Designing a minibinder against a bacterial methyltransferase

The target is a methylated-DNA/protein-cysteine methyltransferase from Betaproteobacteria, one of a family of enzymes that repair alkylated DNA.

Target sequence: MTEFAAVIELPFGHFGIRTAEDRVQELVFLPPDATPKSPDNLLAERAAHQIALWIEDPDRPFDLPLVERGTAFQRRVWAAITAIPRGRQRRYGSIAAELGSAARAVGQACGANPFPLVVPCHRVVAAGSLGGFANATDGYLISAKRWLLEFEARS

The site centers on a helix that presents Glu45, His49, Ala52, Leu53, Ile55 and Glu56. Beside it lie a strand-and-loop segment, Glu9, Leu10 and Pro11, and a patch near the C terminus formed by Trp147, Glu150, Phe151 and Arg154. Much of this surface is hydrophobic, with mostly acidic residues around it.

The starting binder has 65 residues: QRGLSARFTLRIFERALRRAARSGDPVLRSIARWLERQARRYGVDRDPRLARRKARILREFRRAR

A model of the two together, with the target as the first chain:
């Protein structure tokens, strides 16, 4: 694990950016009390700028070089998630049916997403609830998911 | 690096303020405030030209502060 290249404040908490070898290695939701850190390289700055643009206009696409990660199944889940439009949501079971799998396996792949926001896993929900987020069911991670869904519902 | 980041963030701050003013949406106002803080962290108040531009933006859209 590399040190964070940046820790930026977002409206719902802090957000960590890890970079190495000219690629984004990981994006991480952090609690509100995390210590901010200015970007220490150009790619981290580019990522921070694109996140700020996205907060201003959530229809803006991300264009970042991401490290290749994940099993074939995880990558199929993440591709399906990336296809969910802003302001829309899908159920874990719906994605599972599309991929010939089970909702629990889709949930595990969502929790393993190394690039939240860019791969918008907050848009996947359980029937009748938000479900979990990043393997949590309460605390700042669920608050971030709620904020993101409410934010994206606006026009 | 820092000058580019400050100017960039100030530009999107102005866009966010304009959207908030048109809609009256308090969430959009909070996003504009957040962008102002980011612009400050990137040094907008230390560059006299950017600080003057921020002041003009704020006078135009008083509700943002």
């Amino acid at each position: 694990m590399t040190e964070f290249a940046a820790v930026i404040e977002l409206p719902f908490g802090h957000f960590g950016i890890r970079t190495a070898e000219d690629r984004v290695q990981e994006l991480v939701f952090l609690p509100p009390d995390a210590t901010p850190k200015s970007p220490d390289n150009l790619l981290a700055e580019r990522a921070a700028h694109q996140i700020a643009l996205w907060i201003e206009d959530p229809d803006r696409p991300f264009d970042l070089p991401l490290v290749e990660r994940g099993t074939a199944f995880q990558r199929r889940v993440w591709a399906a998630i990336t296809a969910i439009p802003r302001g829309r949501q899908r159920r874990y079971g719906s994605i599972a049916a599309e991929l010939g799998s089970a909702a629990r396996a889709v949930g595990q792949a969502c929790g393993a997403n190394p690039f939240p926001l860019v791969v918008p896993c907050h848009r996947v929900v359980a029937a009748g609830s938000l479900g979990g987020f990043a393997n949590a069911t309460d605390g700042y991670l669920i608050s971030a998911k709620r904020w993101l869904l409410e934010f994206e519902a606006r026009s | 690096q820092r000058g580019l980041s400050a100017r960039f963030t100030l530009r999107i701050f102005e866009r966010a303020l304009r959207r908030a003013a048109r809609s009256g949406d308090p969430v959009l106002r909070s996003i504009a405030r957040w962008l102002e803080r980011q612009a400050r962290r990137y040094g907008v108040d230390r560059d006299p030209r950017l600080a003057r531009r921020k002041a003009r933006i704020l006078r135009e859209f008083r509700r943002a502060r």

Its first helix lays Phe8 and Ile12 against the target's central helix and brings Arg15 and Arg19 to target Glu56. Its second helix runs from the Trp147 patch to target Glu9. Every structure and outcome here comes from computation, and none from the bench. Each design is built on, and compared with, the best one so far, which I call the reference.

The first design carries R19E/L35E, and the predicted effect on binding is unfavorable. In the reference, binder Arg19 forms a salt bridge with target Glu56 and a hydrogen bond to its backbone, while binder Leu35 packs against the same residue. The variant has no reliable placement on the target. Surrounding a glutamate with more carboxylates probably causes repulsion, though either change could be responsible.

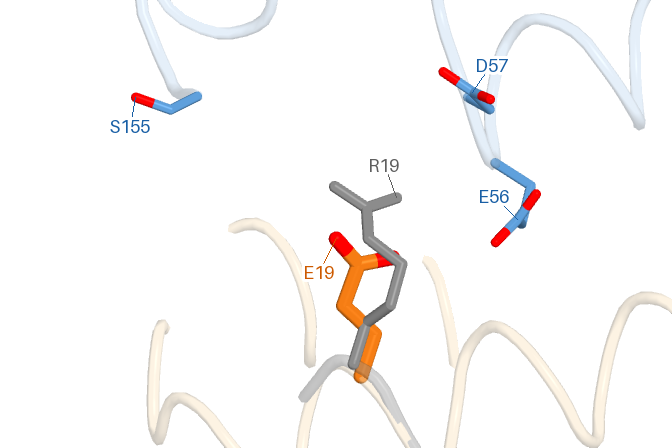
R19E near target Glu56, Asp57 and Ser155, with the variant overlaid on the earlier design's pose, the old side chain in gray, the new one in orange and target residues in blue. Each close-up shows one of several predicted models, with close polar atoms joined by dashes; some don't hold up in repeat predictions, and the text doesn't count them.

For A16P, the prediction is that binding holds steady. Binder Ala16, in the first helix, only grazes target Glu56, whereas proline packs against both Ile55 and Glu56. Binder Arg19 also reaches target Asp57, but Ile31 loses target Ile55 and Trp34 loses target Ala52. The gains and losses may simply cancel, and the reference keeps alanine.

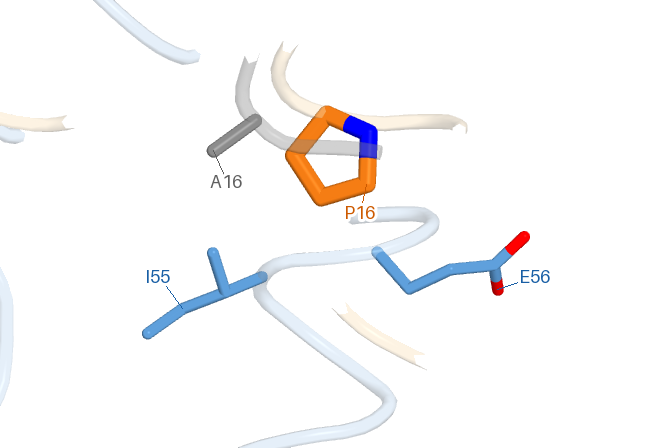
A16P beside target Ile55 and Glu56, with the old binder overlaid on the new pose.

With V27I/R62E, the modelled interaction gains strength over the reference. Binder Val27, early in the second helix, touches only target Arg154. Isoleucine, one carbon longer, keeps that contact and extends to Trp147, Glu150 and Phe151. Position 62, in the third helix, makes no lasting target contact as either arginine or glutamate. Fuller packing on the aromatic patch is the likelier explanation, but trimming the binder's positive charge may also help. Both changes enter the new reference.

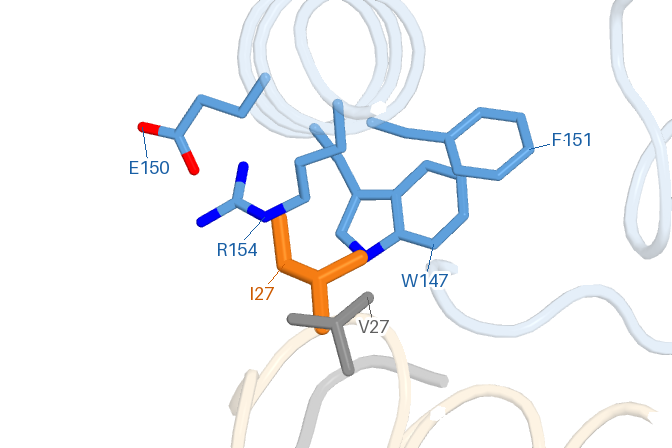
V27I with target Trp147, Glu150, Phe151 and Arg154.

If the binder takes I27Q, its complex is expected to form less readily. Glutamine offers a polar amide where isoleucine covers target Trp147 and Phe151 and lies against Glu150 and Arg154, and the docking becomes uncertain. This lone change suggests that the patch needs a nonpolar partner, so Ile27 stays.

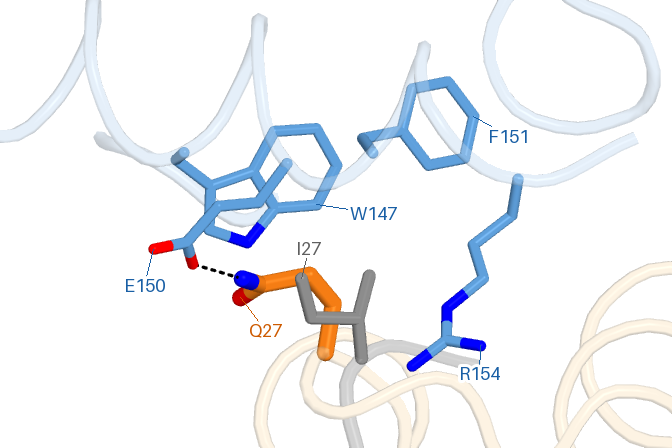
I27Q beside target Trp147, Glu150, Phe151 and Arg154.

The pair A16T/R19L is predicted to reduce affinity. Leucine cannot supply the hydrogen bond that binder Arg19 gives the backbone of target Glu56, and threonine puts a branched side chain where Ala16 just brushes that residue. No dependable pose emerges. The missing donor is a plausible cause, but the changes cannot be separated, and neither is kept.

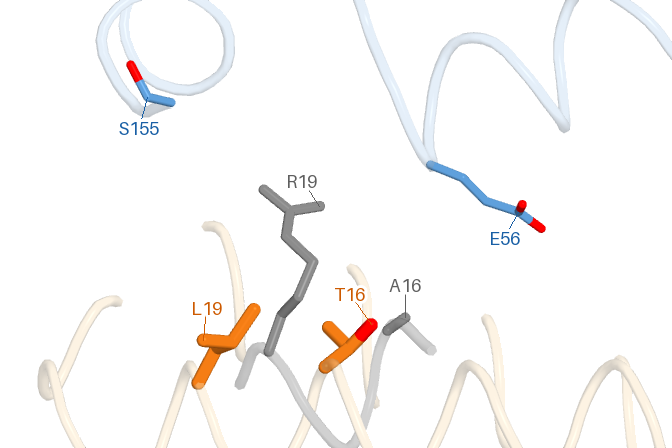
R19L and A16T near target Glu56 and Ser155.

Between the reference and the W34Y variant, the better predicted binder is the reference. Binder Trp34, midway along the second helix, packs against target Glu9, Leu10, Pro11, Ala52 and Ile55, and hydrogen-bonds to the Glu9 backbone. With tyrosine, the binder has no well-defined position. Its ring and hydroxyl may fit this largely nonpolar spot poorly, though there are no new contacts to confirm that.

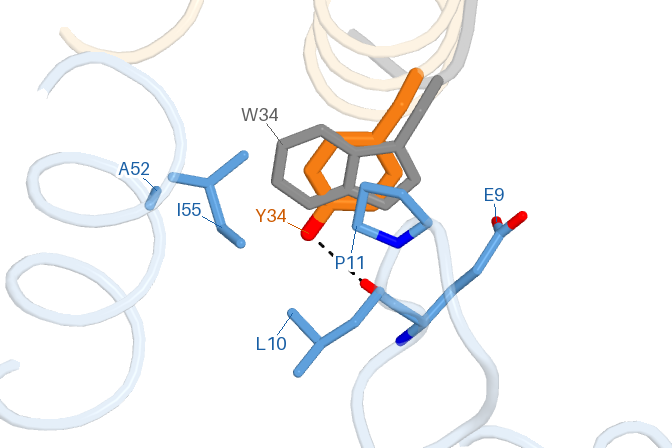
W34Y with target Glu9, Leu10, Pro11, Ala52 and Ile55.

Next comes S30D/R37W, whose computed effect on binding is strongly unfavorable. In the reference, binder Ser30 sits at the edge of target Trp147, and binder Arg37 forms a salt bridge with target Glu9. The variant cannot be docked with confidence. It places an acid next to a hydrophobic patch and swaps a charge partner for a bulky ring, and either could be costly.

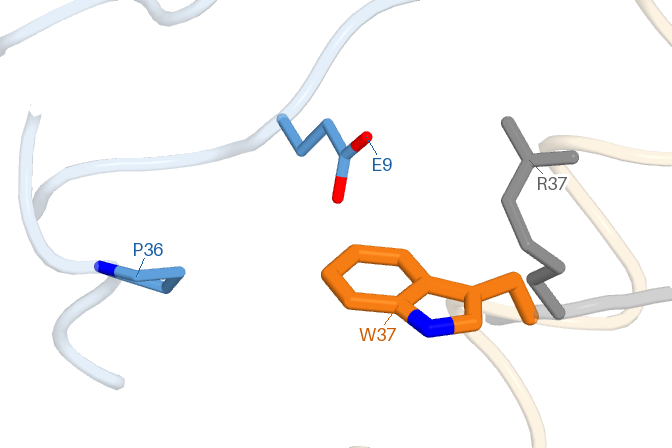
R37W near target Glu9 and Pro36.

The forecast for D25W/W34F is that binding deteriorates. Binder Asp25, in the loop between the first two helices, forms a salt bridge with target Arg154, while tryptophan there finds no stable contact. Phe34 still packs on target Leu10, Pro11 and Ile55, but loses Ala52 and Glu9, including the backbone hydrogen bond. Binder Ser23 picks up target Arg154, and Arg19 picks up Asp57, evidently without making up the difference. Either change may account for the decline, and both are dropped.

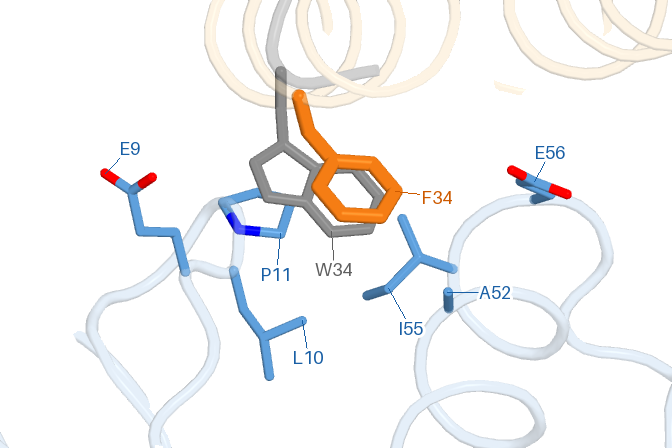
W34F with target Glu9, Leu10, Pro11, Ala52, Ile55 and Glu56.

With D25Y/Q38E, the modelled interaction loses a great deal of strength against the reference, and the binding mode is unresolved. Tyrosine removes the charge that pairs binder position 25 with target Arg154. Binder Gln38 hydrogen-bonds to target Glu9, so glutamate there would set acid against acid. Both replacements of Asp25 have fared badly, which hints that its salt bridge matters, but each came with a second change.

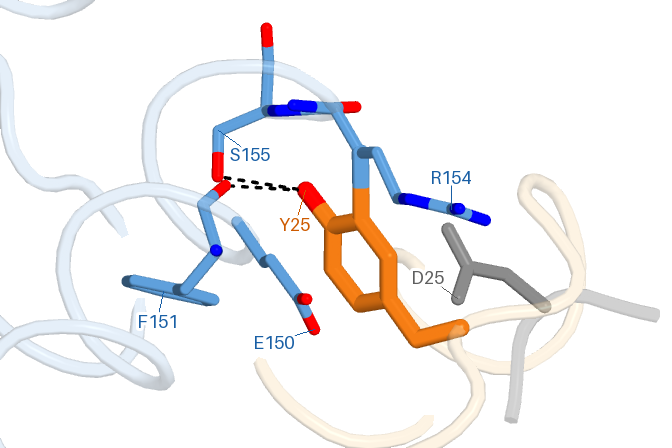
D25Y near target Glu150, Phe151, Arg154 and Ser155.

If the binder takes R37A, the complex should form less readily, according to the prediction. Alanine cannot make the salt bridge from binder position 37 to target Glu9, and no convincing pose remains. Since alanine suits a helix and adds no bulk, the lost charge pair is the natural explanation, and it could also explain part of the S30D/R37W result. Arg37 stays.

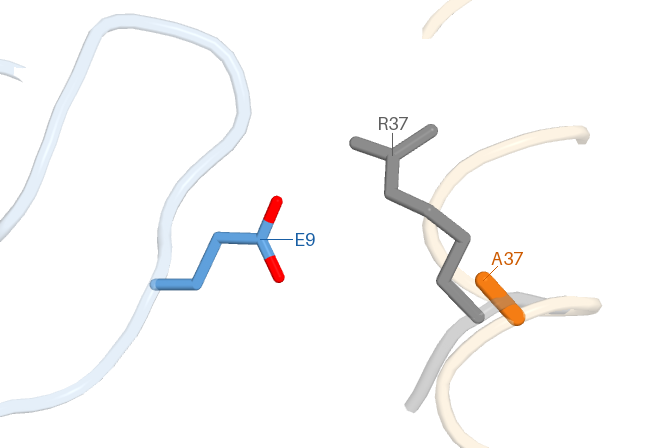
R37A beside target Glu9.

The R19E/Q38M variant is computed to have lower affinity. Glutamate at binder position 19 cannot donate a hydrogen bond to the backbone of target Glu56, and it brings a like charge close. Methionine at 38 gives up the hydrogen bond to target Glu9. The placement is again unreliable, as in the other design containing R19E, although neither tests that change alone.

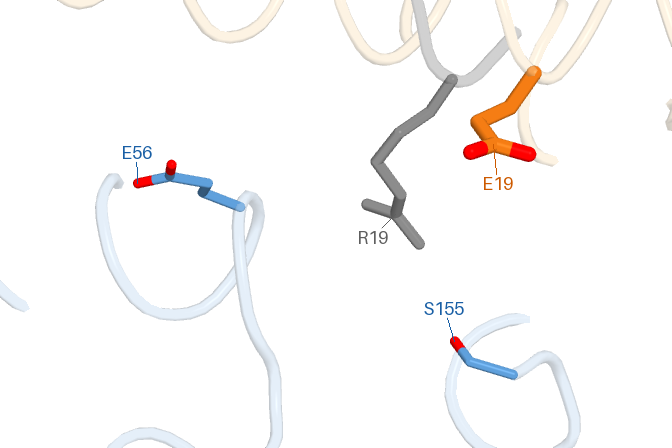
R19E near target Glu56 and Ser155.

Of the reference and the A16V/R19Y variant, the reference is expected to bind better. Valine adds bulk at binder Ala16, which lightly touches target Glu56, and tyrosine replaces the arginine that hydrogen-bonds to that residue's backbone. The variant finds no trustworthy pose. Glutamate, leucine and tyrosine at 19 all lack a positive charge, which may be the common problem, with the caveat that each had a companion change.

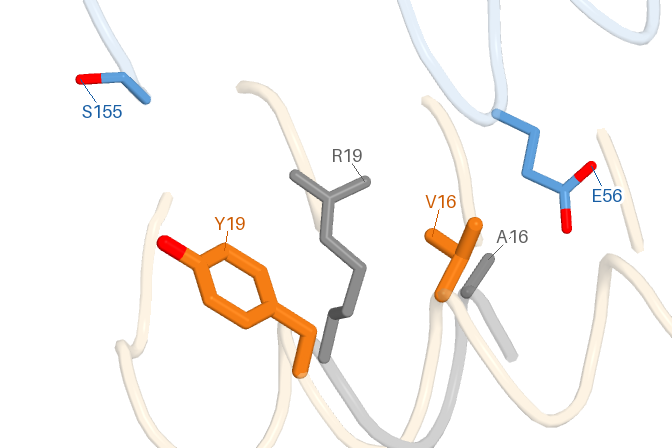
R19Y and A16V near target Glu56 and Ser155.

For R41N, the predicted effect on binding is neutral. In this reference, binder Arg41, late in the second helix, makes only marginal contact with target Glu9, and asparagine makes no persistent contact at all. Elsewhere, binder Ile12 picks up target Leu53, and Leu35 picks up Glu56. Arg41 appears to contribute little here, but with nothing gained overall it is retained.

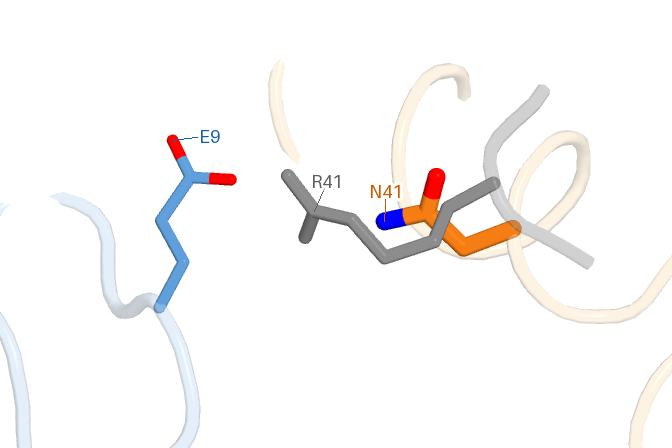
R41N beside target Glu9.

With W34V, predicted binding improves greatly. Valine keeps the packing on target Glu9, Leu10 and Pro11, but gives up Ala52, Ile55 and the backbone hydrogen bond, and binder Gln38 loses its hydrogen bond to Glu9 too. The gains appear on the first helix, where binder Ser5 hydrogen-bonds to target Glu45 and His49, and Ile12 packs on Leu53. I infer that a large ring at 34 keeps the binder from seating fully, while a compact side chain lets both helices settle. That would also fit the lack of improvement with tyrosine or phenylalanine. This design becomes the reference.

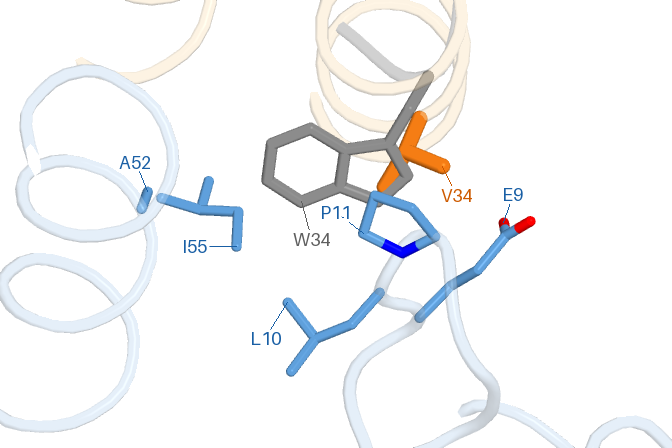
W34V with target Glu9, Leu10, Pro11, Ala52 and Ile55.

With R19K, the computed interaction gains strength over the reference. Lysine at binder position 19 makes the same salt bridge with target Glu56, and the same hydrogen bond to its backbone, as arginine does. The contacts therefore do not explain the gain, though it agrees with a preference for positive charge here. Lys19 is carried forward.

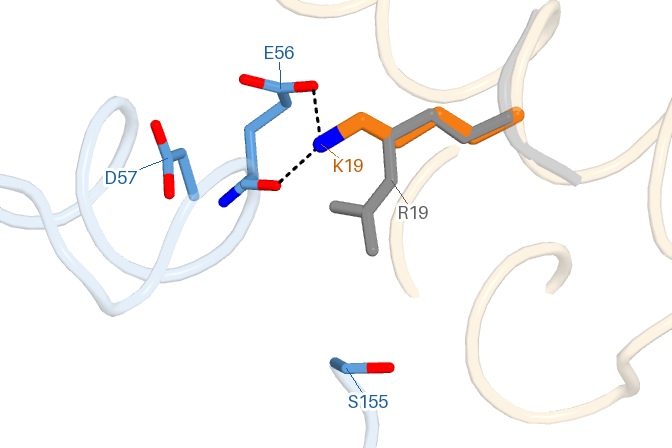
R19K near target Glu56, Asp57 and Ser155.

If the binder undergoes V34W, its complex is predicted to form far less readily. Tryptophan recovers its packing on target Ala52 and Ile55 and its hydrogen bond to the Glu9 backbone, and binder Gln38 again bonds to Glu9. However, binder Leu35 loses target Ala52, Tyr42 loses target Pro39, and Arg15 comes close to the like charge of target Arg60. This reversal supports the idea that a residue can be rich in contacts yet compromise the fit of the rest. Val34 stays.

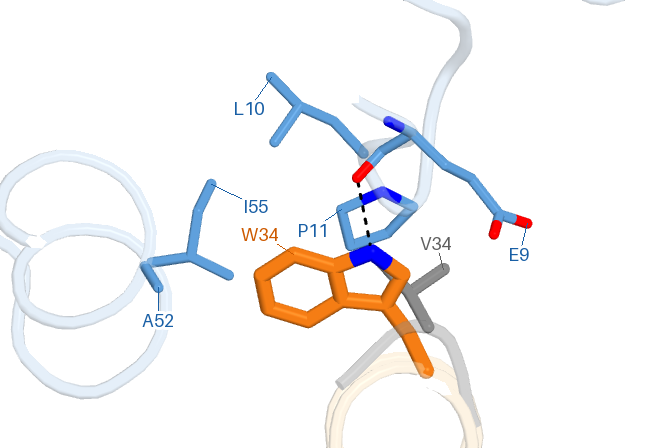
V34W with target Glu9, Leu10, Pro11, Ala52 and Ile55.

The combination I27R/R41I is expected to reduce affinity. Arginine at binder position 27 forms a salt bridge with target Glu150 and still touches Phe151, but it loses Trp147 and sits near the positive charge of Arg154. Binder Arg41, which in this reference pairs with target Glu9 and packs on Pro36, keeps only the packing as isoleucine. Binder Tyr42 adds a contact with target Ser38. The result agrees with I27Q in suggesting a nonpolar preference at 27, although the lost salt bridge at 41 may share the blame. Neither change is kept.

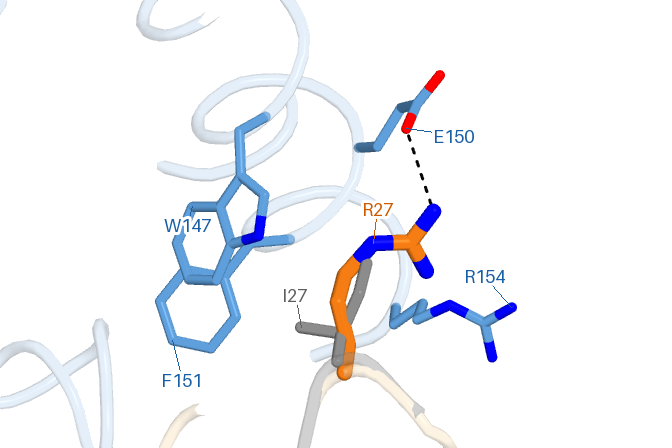
I27R with target Trp147, Glu150, Phe151 and Arg154.

The best design overall carries R19K/V27I/W34V/R62E. It has a confidently modelled interface and is predicted to bind far better than the starting design.

Final sequence: QRGLSARFTLRIFERALRKAARSGDPILRSIARVLERQARRYGVDRDPRLARRKARILREFERAR

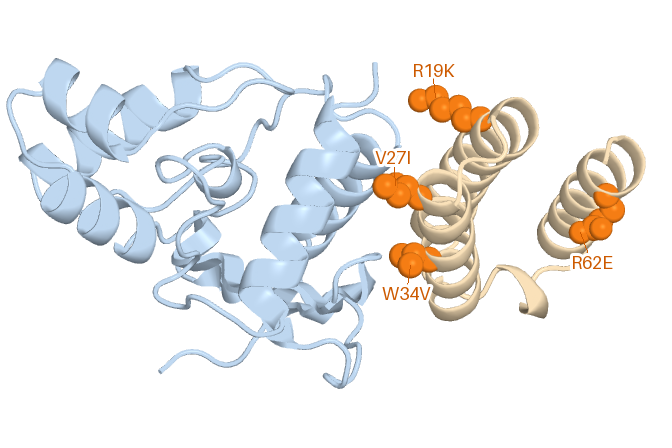
The whole final complex, with the target in pale blue, the binder in pale orange and the side chains that differ from the start as orange spheres.

For this target, the predictions favor a hydrophobic contact surface with matching charges around it. Binder position 27 does best with isoleucine, which joins Ile31 on target Trp147 and Phe151. Position 34 does best with compact valine against target Leu10 and Pro11, the clearest single preference in the series. Binder Phe8, Ile12 and Leu35 pack along the target's central helix, and Ser5 hydrogen-bonds to its Glu45 and His49, though none of these was varied alone.

At the rim, the predictions favor a positive side chain at binder position 19 for target Glu56, preferably lysine and accompanied by Arg15, and arginine at 37 for target Glu9. Keeping Asp25 opposite target Arg154 looks prudent, on evidence from paired changes only. Position 16 tolerates proline, and 41 tolerated asparagine while its contact was marginal. The things to avoid appear to be aromatic bulk at 34, polar or charged side chains at 27, loss of the positive charge at 19 or 37, and new acids facing target Glu9 or Glu56.